# Designing a minibinder for diphosphoinositol-polyphosphate diphosphatase

The target is diphosphoinositol-polyphosphate diphosphatase from Mesangiospermae.

Target sequence: MKVEMGRPIGDLAADAVDVDSEDEEEEAAAAERRRRITAAAGGDGEEELLVPPLNFAMVDNGVFRSGFPDTSNFKFLKTLGLRSIICLCPEAYPEANEEFLKSNGIRLFQFGIEGCKFLSSDIRDCHVQEPFVNIPEETIREALKVVLDVRNHPILIHCKRGKHRTGCLVGCLRKLQRWCLSSVFDEYQRFAAAKARVSDQRFMEKFDISSSKHLSTTFSCSKR

Starting binder: MSELEARVYKRLMQGFNRVLKDMLDNGYFTRNGISFQEFVEIVNEAEEEIERRYSDEELEKLSDEELLEVVKEAVREVRERRRQ

A model of the two together, with the target as the first chain:
Amino acid sequence: MKVEMGRPIGDLAADAVDVDSEDEEEEAAAAERRRRITAAAGGDGEEELLVPPLNFAMVDNGVFRSGFPDTSNFKFLKTLGLRSIICLCPEAYPEANEEFLKSNGIRLFQFGIEGCKFLSSDIRDCHVQEPFVNIPEETIREALKVVLDVRNHPILIHCKRGKHRTGCLVGCLRKLQRWCLSSVFDEYQRFAAAKARVSDQRFMEKFDISSSKHLSTTFSCSKR
Amino acid sequence: MSELEARVYKRLMQGFNRVLKDMLDNGYFTRNGISFQEFVEIVNEAEEEIERRYSDEELEKLSDEELLEVVKEAVREVRERRRQ
């Protein structure tokens, strides 16, 4: 009982179990996809084992999103011809991933955002039942500058599971692209699914694009 | 980008991502399939073809299932052209 102010692991474990259950289901689906790709390849060639990272998708031409890549994804990532990666996780980039980036000339932009945090100054009741993620607006603005710079493309945006932090950055990009809020939320919810967070959607709703209009590039829109 | 254009673009990209998921699940990006860079080019060409055949208003009226079929057909046609 020496650890802290009476927050039993049981309460967090119950919330984490729900979150972990949905993450485990998505990880199981990714593992099944990987097995199907391996079986479809049928050969002994490691070059035929192209496994995308969790929740991999296209955002725009030259802009991709995913969860945290691991070594099983590197052959696939190489096929993308990436010039850069945005990592939204605060932990040090793993050594294997750093070696992969170095070997392929891929630039890393790390904008660390903590994935789960309890409020201490504004709202104190959430540290018992609902973790709160405080997304720094300034960090998102700096990451958007990187995404909008076509010299960084092809670019991959990722966090841990490709849902919440990635979804907030992509949602703010969509606001700069003049998407209506319901469309921004719909895209976010397609990836976050049952784990969608009101705080993430409120962040995207409140994100002020009036001061960032000069950052908006219509390069992907100019194709229309 | 107008709000109509953005809504249509969103739904088209959702359709293309459904196609991408199917291709990944079936191993189309192996040594004997297409490259991912080629897939990106196919998506660009398919989007242009769809825009030539349909106005944004017409696309907006399609159900998600109908729009997905339009996307699948455009991708199939572009892929066939490129295989020759």

Every structure and binding outcome here is a computed prediction, and none comes from measurement.

## The two long helices

Trial 1. What does K10R + F36V do to the starting design?

Prediction: The modelled interface improves greatly, and this variant becomes the incumbent. In binder helix 1, Arg10 keeps the lysine's salt bridge to target Asp186 and its packing against Trp179. In helix 3, the smaller Val36 still meets target Phe76 and Leu80 but gives up Phe56 and Phe64. Binder Asn17 gains packing against target Ala57 and Met58. Less bulk may let the helices settle, though neither substitution is tested alone.

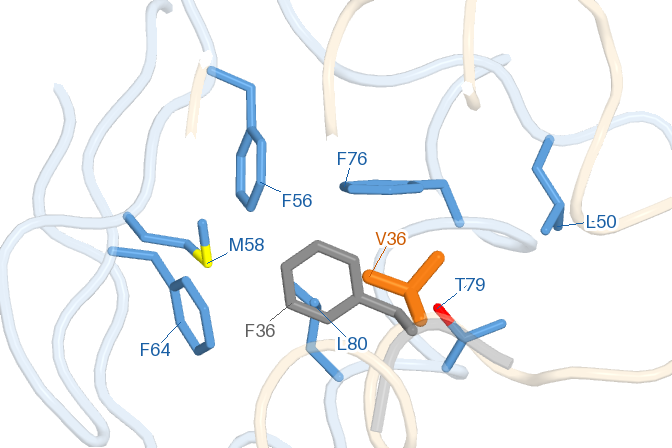
F36V near target Phe56, Phe64, Phe76 and Leu80, with the old side chain gray, the new one orange and target residues blue. These views use one predicted model apiece and draw its polar contacts as dashes; the text follows the consensus of the predictions, so the two can differ.

Trial 2. How does N17V + V40W compare?

Prediction: This is expected to be a much weaker binder, and the incumbent stays. Binder Asn17 hydrogen-bonds to the backbone of target Met58, which a valine side chain cannot do. The binder docks differently, with Val17 against target Leu50, Pro52 and Phe76. Binder Trp40 spreads from target Phe64 to Phe56, Met58, Phe76 and Leu80, so broader hydrophobic contact is no guarantee of a better design.

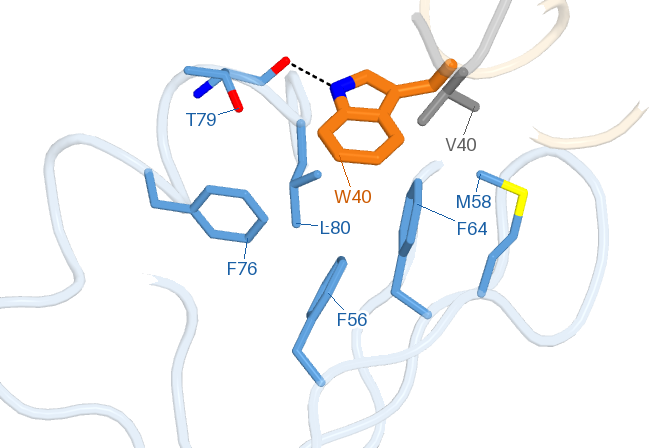
V40W among target Phe56, Met58, Phe64, Phe76 and Leu80.

Trial 3. What follows from N17G + E51D?

Prediction: The pair is predicted to destabilize the complex severely and is dropped. No reliable binding arrangement emerges. Glycine removes the binder side chain that bonds to the target Met58 backbone, and it tends to loosen helices. In binder helix 3, aspartate shortens the side chain that pairs with target Arg224. Either could contribute.

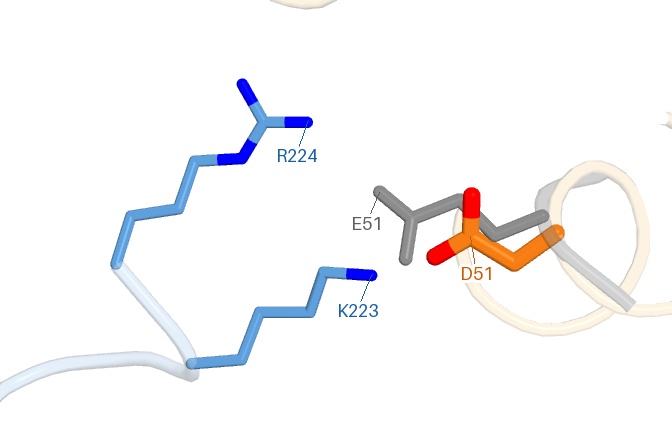
E51D near target Lys223 and Arg224, with the variant laid onto the incumbent's pose.

## Helix 1 along target Trp179

Trial 4. What is the effect of S2T + A6S + Q14H?

Prediction: The modelled interface improves, and all three substitutions carry forward. Binder position 2 has no consistent partner before or after, and Ser6 rests against target Trp179 as alanine does. Binder His14 keeps the glutamine's packing against target Arg190 and adds a hydrogen bond to it. That bond is a plausible source of the gain, but it is not isolated.

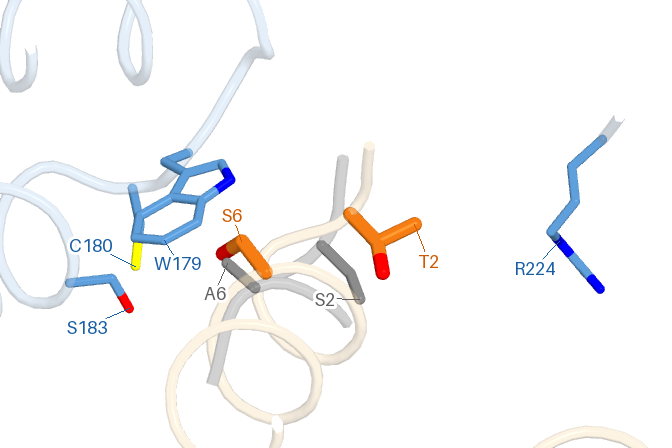
A6S and S2T, shown with target Trp179, Cys180, Ser183 and Arg224.

Trial 5. How does the design respond to Y9F + V43I?

Prediction: A much weaker binder is expected, so the incumbent stands. Binder Phe9 still lies against target Trp179 but lacks the tyrosine hydroxyl that bonds to Asp60. Binder Ile43, like valine, contacts target Met58, while binder Leu20 loses target Phe56. The missing hydrogen bond is the likeliest cause, though the added bulk at position 43 may also matter.

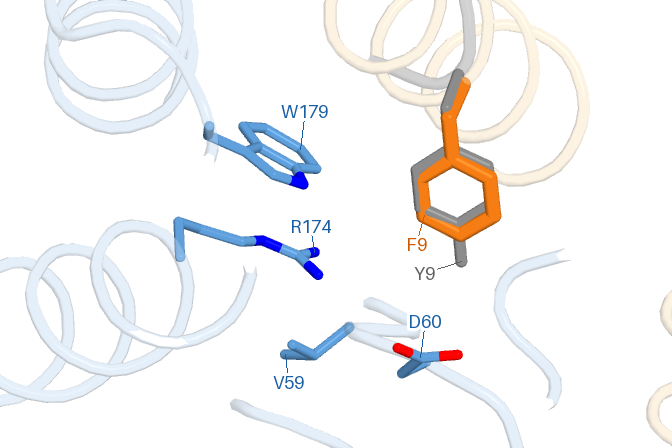
Y9F beside target Val59, Asp60, Arg174 and Trp179.

## The target's strands and neighboring helices

Trial 6. What does Q37M do on its own?

Prediction: It is predicted to destabilize the complex and is not kept. In binder helix 3, Gln37 contacts target Leu80 and makes a backbone-to-backbone hydrogen bond with Thr79. Methionine keeps Leu80 and reaches target Phe64 and Pro154, but the backbone bond disappears. Fitting this greasy side chain may pull the helix out of its preferred position.

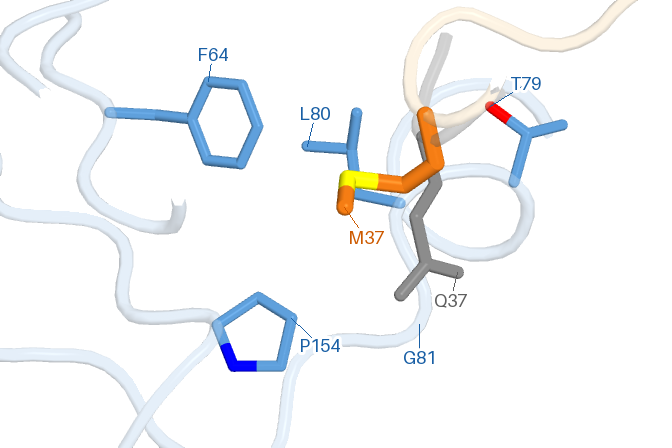
Q37M near target Phe64, Thr79, Leu80 and Pro154.

Trial 7. What happens with Y9W + R10K + M13I?

Prediction: The modelled interface deteriorates, leaving the incumbent in place. Binder Trp9 keeps target Trp179 but, like phenylalanine, forms no bond to Asp60. Binder Lys10 preserves the salt bridge to target Asp186. The branched Ile13 only grazes target Met58, where the binder's flexible methionine packs well. The losses at positions 9 and 13 both offer explanations.

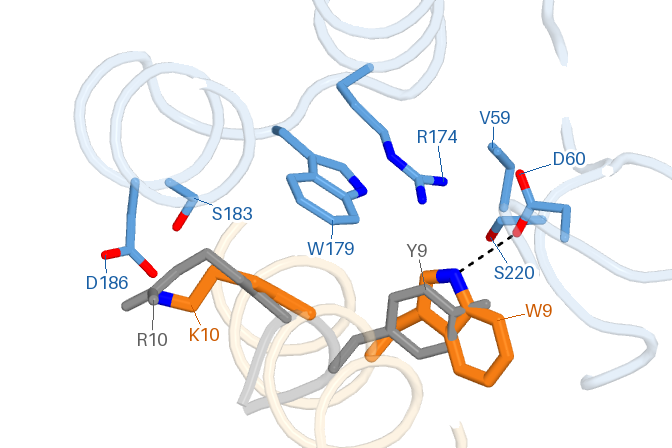
R10K and Y9W near target Asp60, Trp179, Ser183 and Asp186.

Trial 8. How does L24K + V40N fare?

Prediction: These substitutions are predicted to destabilize the complex greatly and are discarded. The variant has no dependable docked structure. In the incumbent, Leu24 covers target Pro52 and Phe76, and Val40 covers target Met58 and Phe64. Charged or polar groups probably suit these nonpolar surfaces poorly, since they would shed water without gaining good partners.

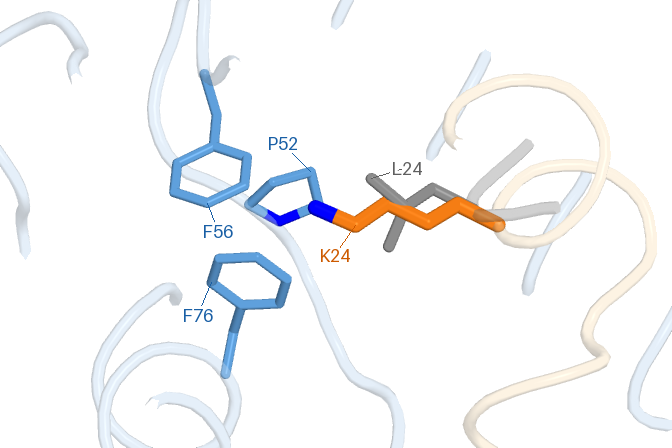
L24K near target Pro52, Phe56 and Phe76, with the variant laid onto the incumbent's pose.

Trial 9. What comes of R7F + L20M?

Prediction: The modelled interface is about as good as before, and the incumbent is retained. Binder position 7 only brushes target Ser183 with either side chain. Binder Met20 meets target Phe56 and Met58 just as leucine does, suggesting that this spot accepts either similarly sized hydrophobic residue.

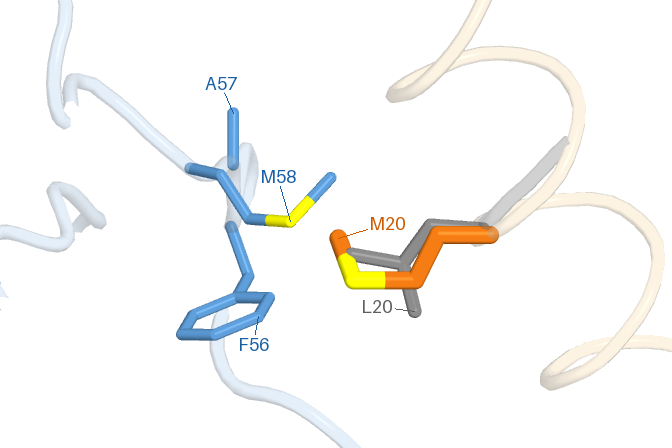
L20M against target Phe56, Ala57 and Met58.

## Around helix 3 and its neighbors

Trial 10. What does S35P change?

Prediction: The variant is expected to be a stronger binder and takes over as incumbent. Binder position 35, in the loop leading into helix 3, has only glancing contact with target Thr79 either way, so contacts do not explain the gain. Proline may stiffen the start of the helix.

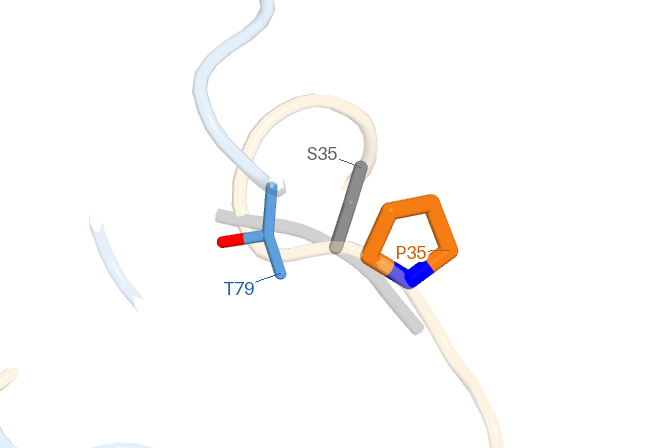
S35P beside target Thr79.

Trial 11. How does N44D compare?

Prediction: Binding is expected to stay about the same, and the substitution is not adopted. In binder helix 3, Asp44 remains against target Asn61 but loses the asparagine's hydrogen bond to it. That bond seems dispensable, although small gains elsewhere, such as binder Phe39 meeting target Met58, could offset its loss.

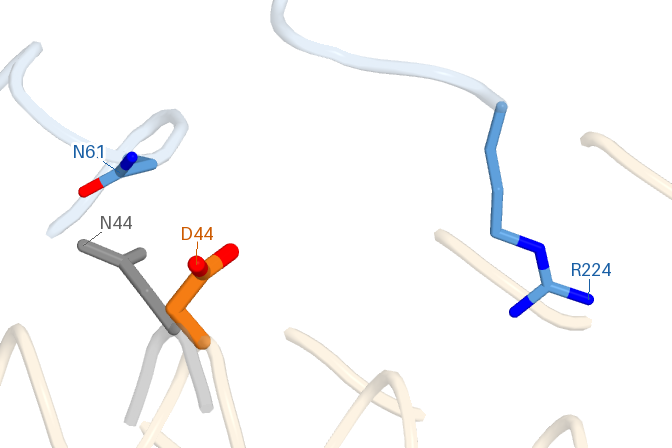
N44D, shown with target Asn61 and Arg224.

Trial 12. What is the result of R10N + N44V?

Prediction: The pair is predicted to stabilize the complex, giving a new incumbent. Binder Arg10 forms a salt bridge with target Asp186 but also sits near the like-charged Arg190. Neutral Asn10 hydrogen-bonds to both and keeps Trp179, which may relieve repulsion. Binder Val44 touches target Asn61 without a hydrogen bond, and binder Ser6 gains one to the target Cys180 backbone. The credit cannot be divided between the substitutions.

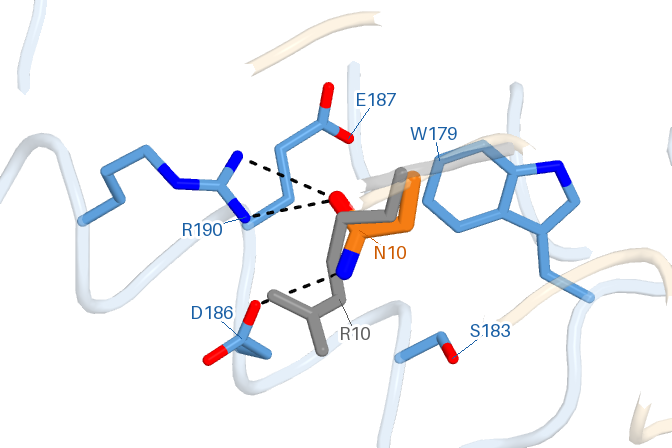
R10N among target Trp179, Ser183, Asp186, Glu187 and Arg190.

Trial 13. What does M1A + Q37S do?

Prediction: The modelled interface is essentially level with the incumbent, which stays. Binder position 1 trades packing against target Arg178 for a backbone bond with Gln177. Binder Ser37 keeps target Leu80 and the backbone bond to Thr79, and adds a side-chain bond to that backbone. Together with Q37M, this suggests that preserving the backbone bond matters more than adding contacts.

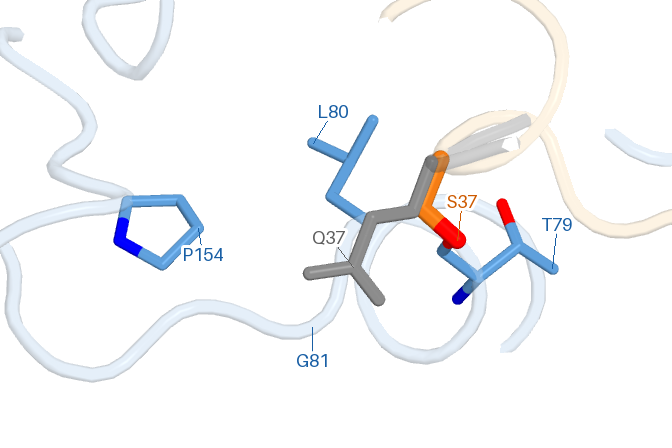
Q37S near target Thr79, Leu80, Gly81 and Pro154.

## Helix 1 between target Trp179 and Met58

Trial 14. How does the complex respond to S6K + F39W?

Prediction: The modelled interface deteriorates, and neither substitution is kept. Binder Lys6 stays against target Trp179 and reaches Arg178, bonding to its backbone instead of that of Cys180. In binder helix 3, Trp39 hardly reaches target Met58, which phenylalanine contacts. Binder His14 also loses its bond to target Arg190. The larger side chains may nudge the binder out of place.

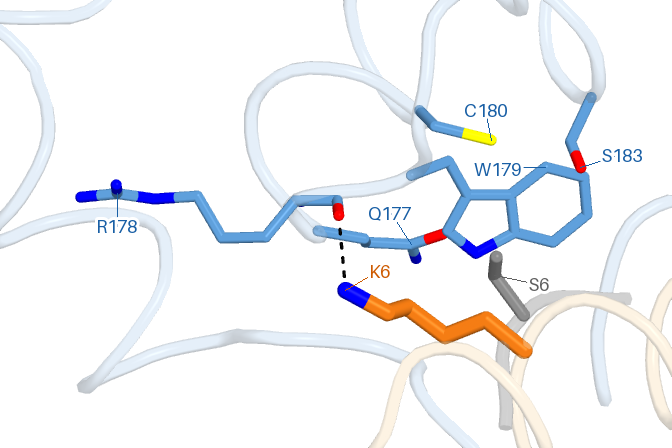
S6K beside target Arg178, Trp179, Cys180 and Ser183.

Trial 15. What follows from M1E + N17E?

Prediction: A far weaker binder is expected, and the incumbent holds. Binder Glu1 loses the methionine's contact with target Arg178. Binder Glu17 leaves target Ala57 and Met58 for Phe191 and a salt bridge with Arg190, close to the like-charged Glu187. Binder His14 no longer bonds to that arginine. A charged glutamate side chain cannot donate a hydrogen bond to the target backbone, and the salt bridge apparently does not compensate.

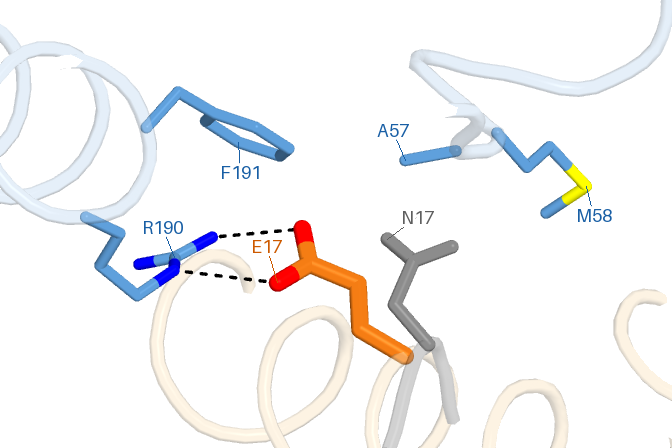
N17E, shown with target Ala57, Met58, Arg190 and Phe191.

Trial 16. What happens with S6Y + N17R + D56E?

Prediction: The combination is predicted to destabilize the complex sharply and is set aside. No trustworthy placement of the binder results. Position 56, in binder helix 4, has no lasting target contact in the incumbent. Tyr6 and Arg17 replace compact binder side chains that bond to the backbones of target Cys180 and Met58, so crowding is a reasonable inference.

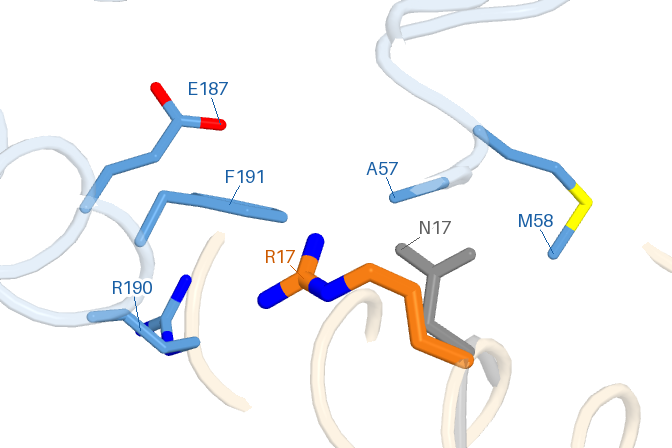
N17R near target Ala57, Met58, Glu187 and Arg190, with the variant laid onto the incumbent's pose.

## The whole interface

The best design is the incumbent from trial 12, which differs from the start by S2T + A6S + K10N + Q14H + S35P + F36V + N44V. It is expected to be a much stronger binder than the start, and its interface is predicted with confidence.

Final binder: MTELESRVYNRLMHGFNRVLKDMLDNGYFTRNGIPVQEFVEIVVEAEEEIERRYSDEELEKLSDEELLEVVKEAVREVRERRRQ

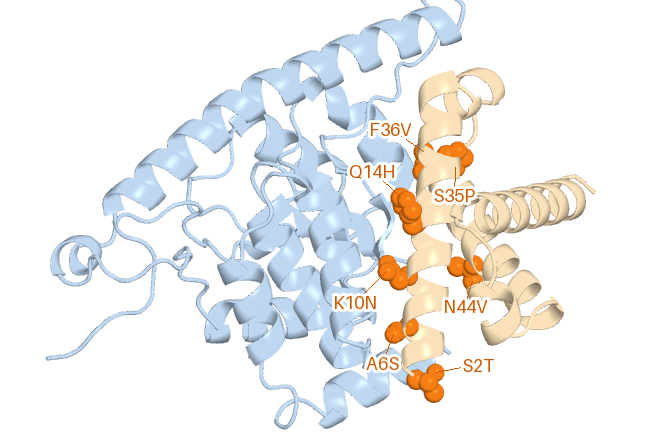
The final complex, with the target pale blue, the binder pale orange and side chains that differ from the start as orange spheres.

## What this target wants

The predictions favor precisely placed hydrogen bonds along binder helix 1. Keep Asn17 against the target Met58 backbone and Tyr9 between target Asp60 and Trp179. Every variant replacing either fares worse, though each also carries other substitutions. Binder Asn10 and His14 offer polar partners to target Asp186 and Arg190, while a small Ser6 fits beside target Trp179 and Cys180.

They also favor fitted hydrophobic side chains over target Pro52, Phe56, Met58, Phe64, Phe76 and Leu80. The binder supplies Met13, leucine or methionine at 20, Leu24, Phe39, and compact valines at 36, 40 and 43. Pro35 helps at the entry to helix 3, and glutamine or serine at 37 preserves the backbone bond to target Thr79. Binder position 44 needs no hydrogen bond.

The modelled outcomes argue against charged or polar groups at binder positions 24 and 40, extra bulk at 6, 39 and 40, and trading an established hydrogen bond at 9, 17 or 37 for other contacts.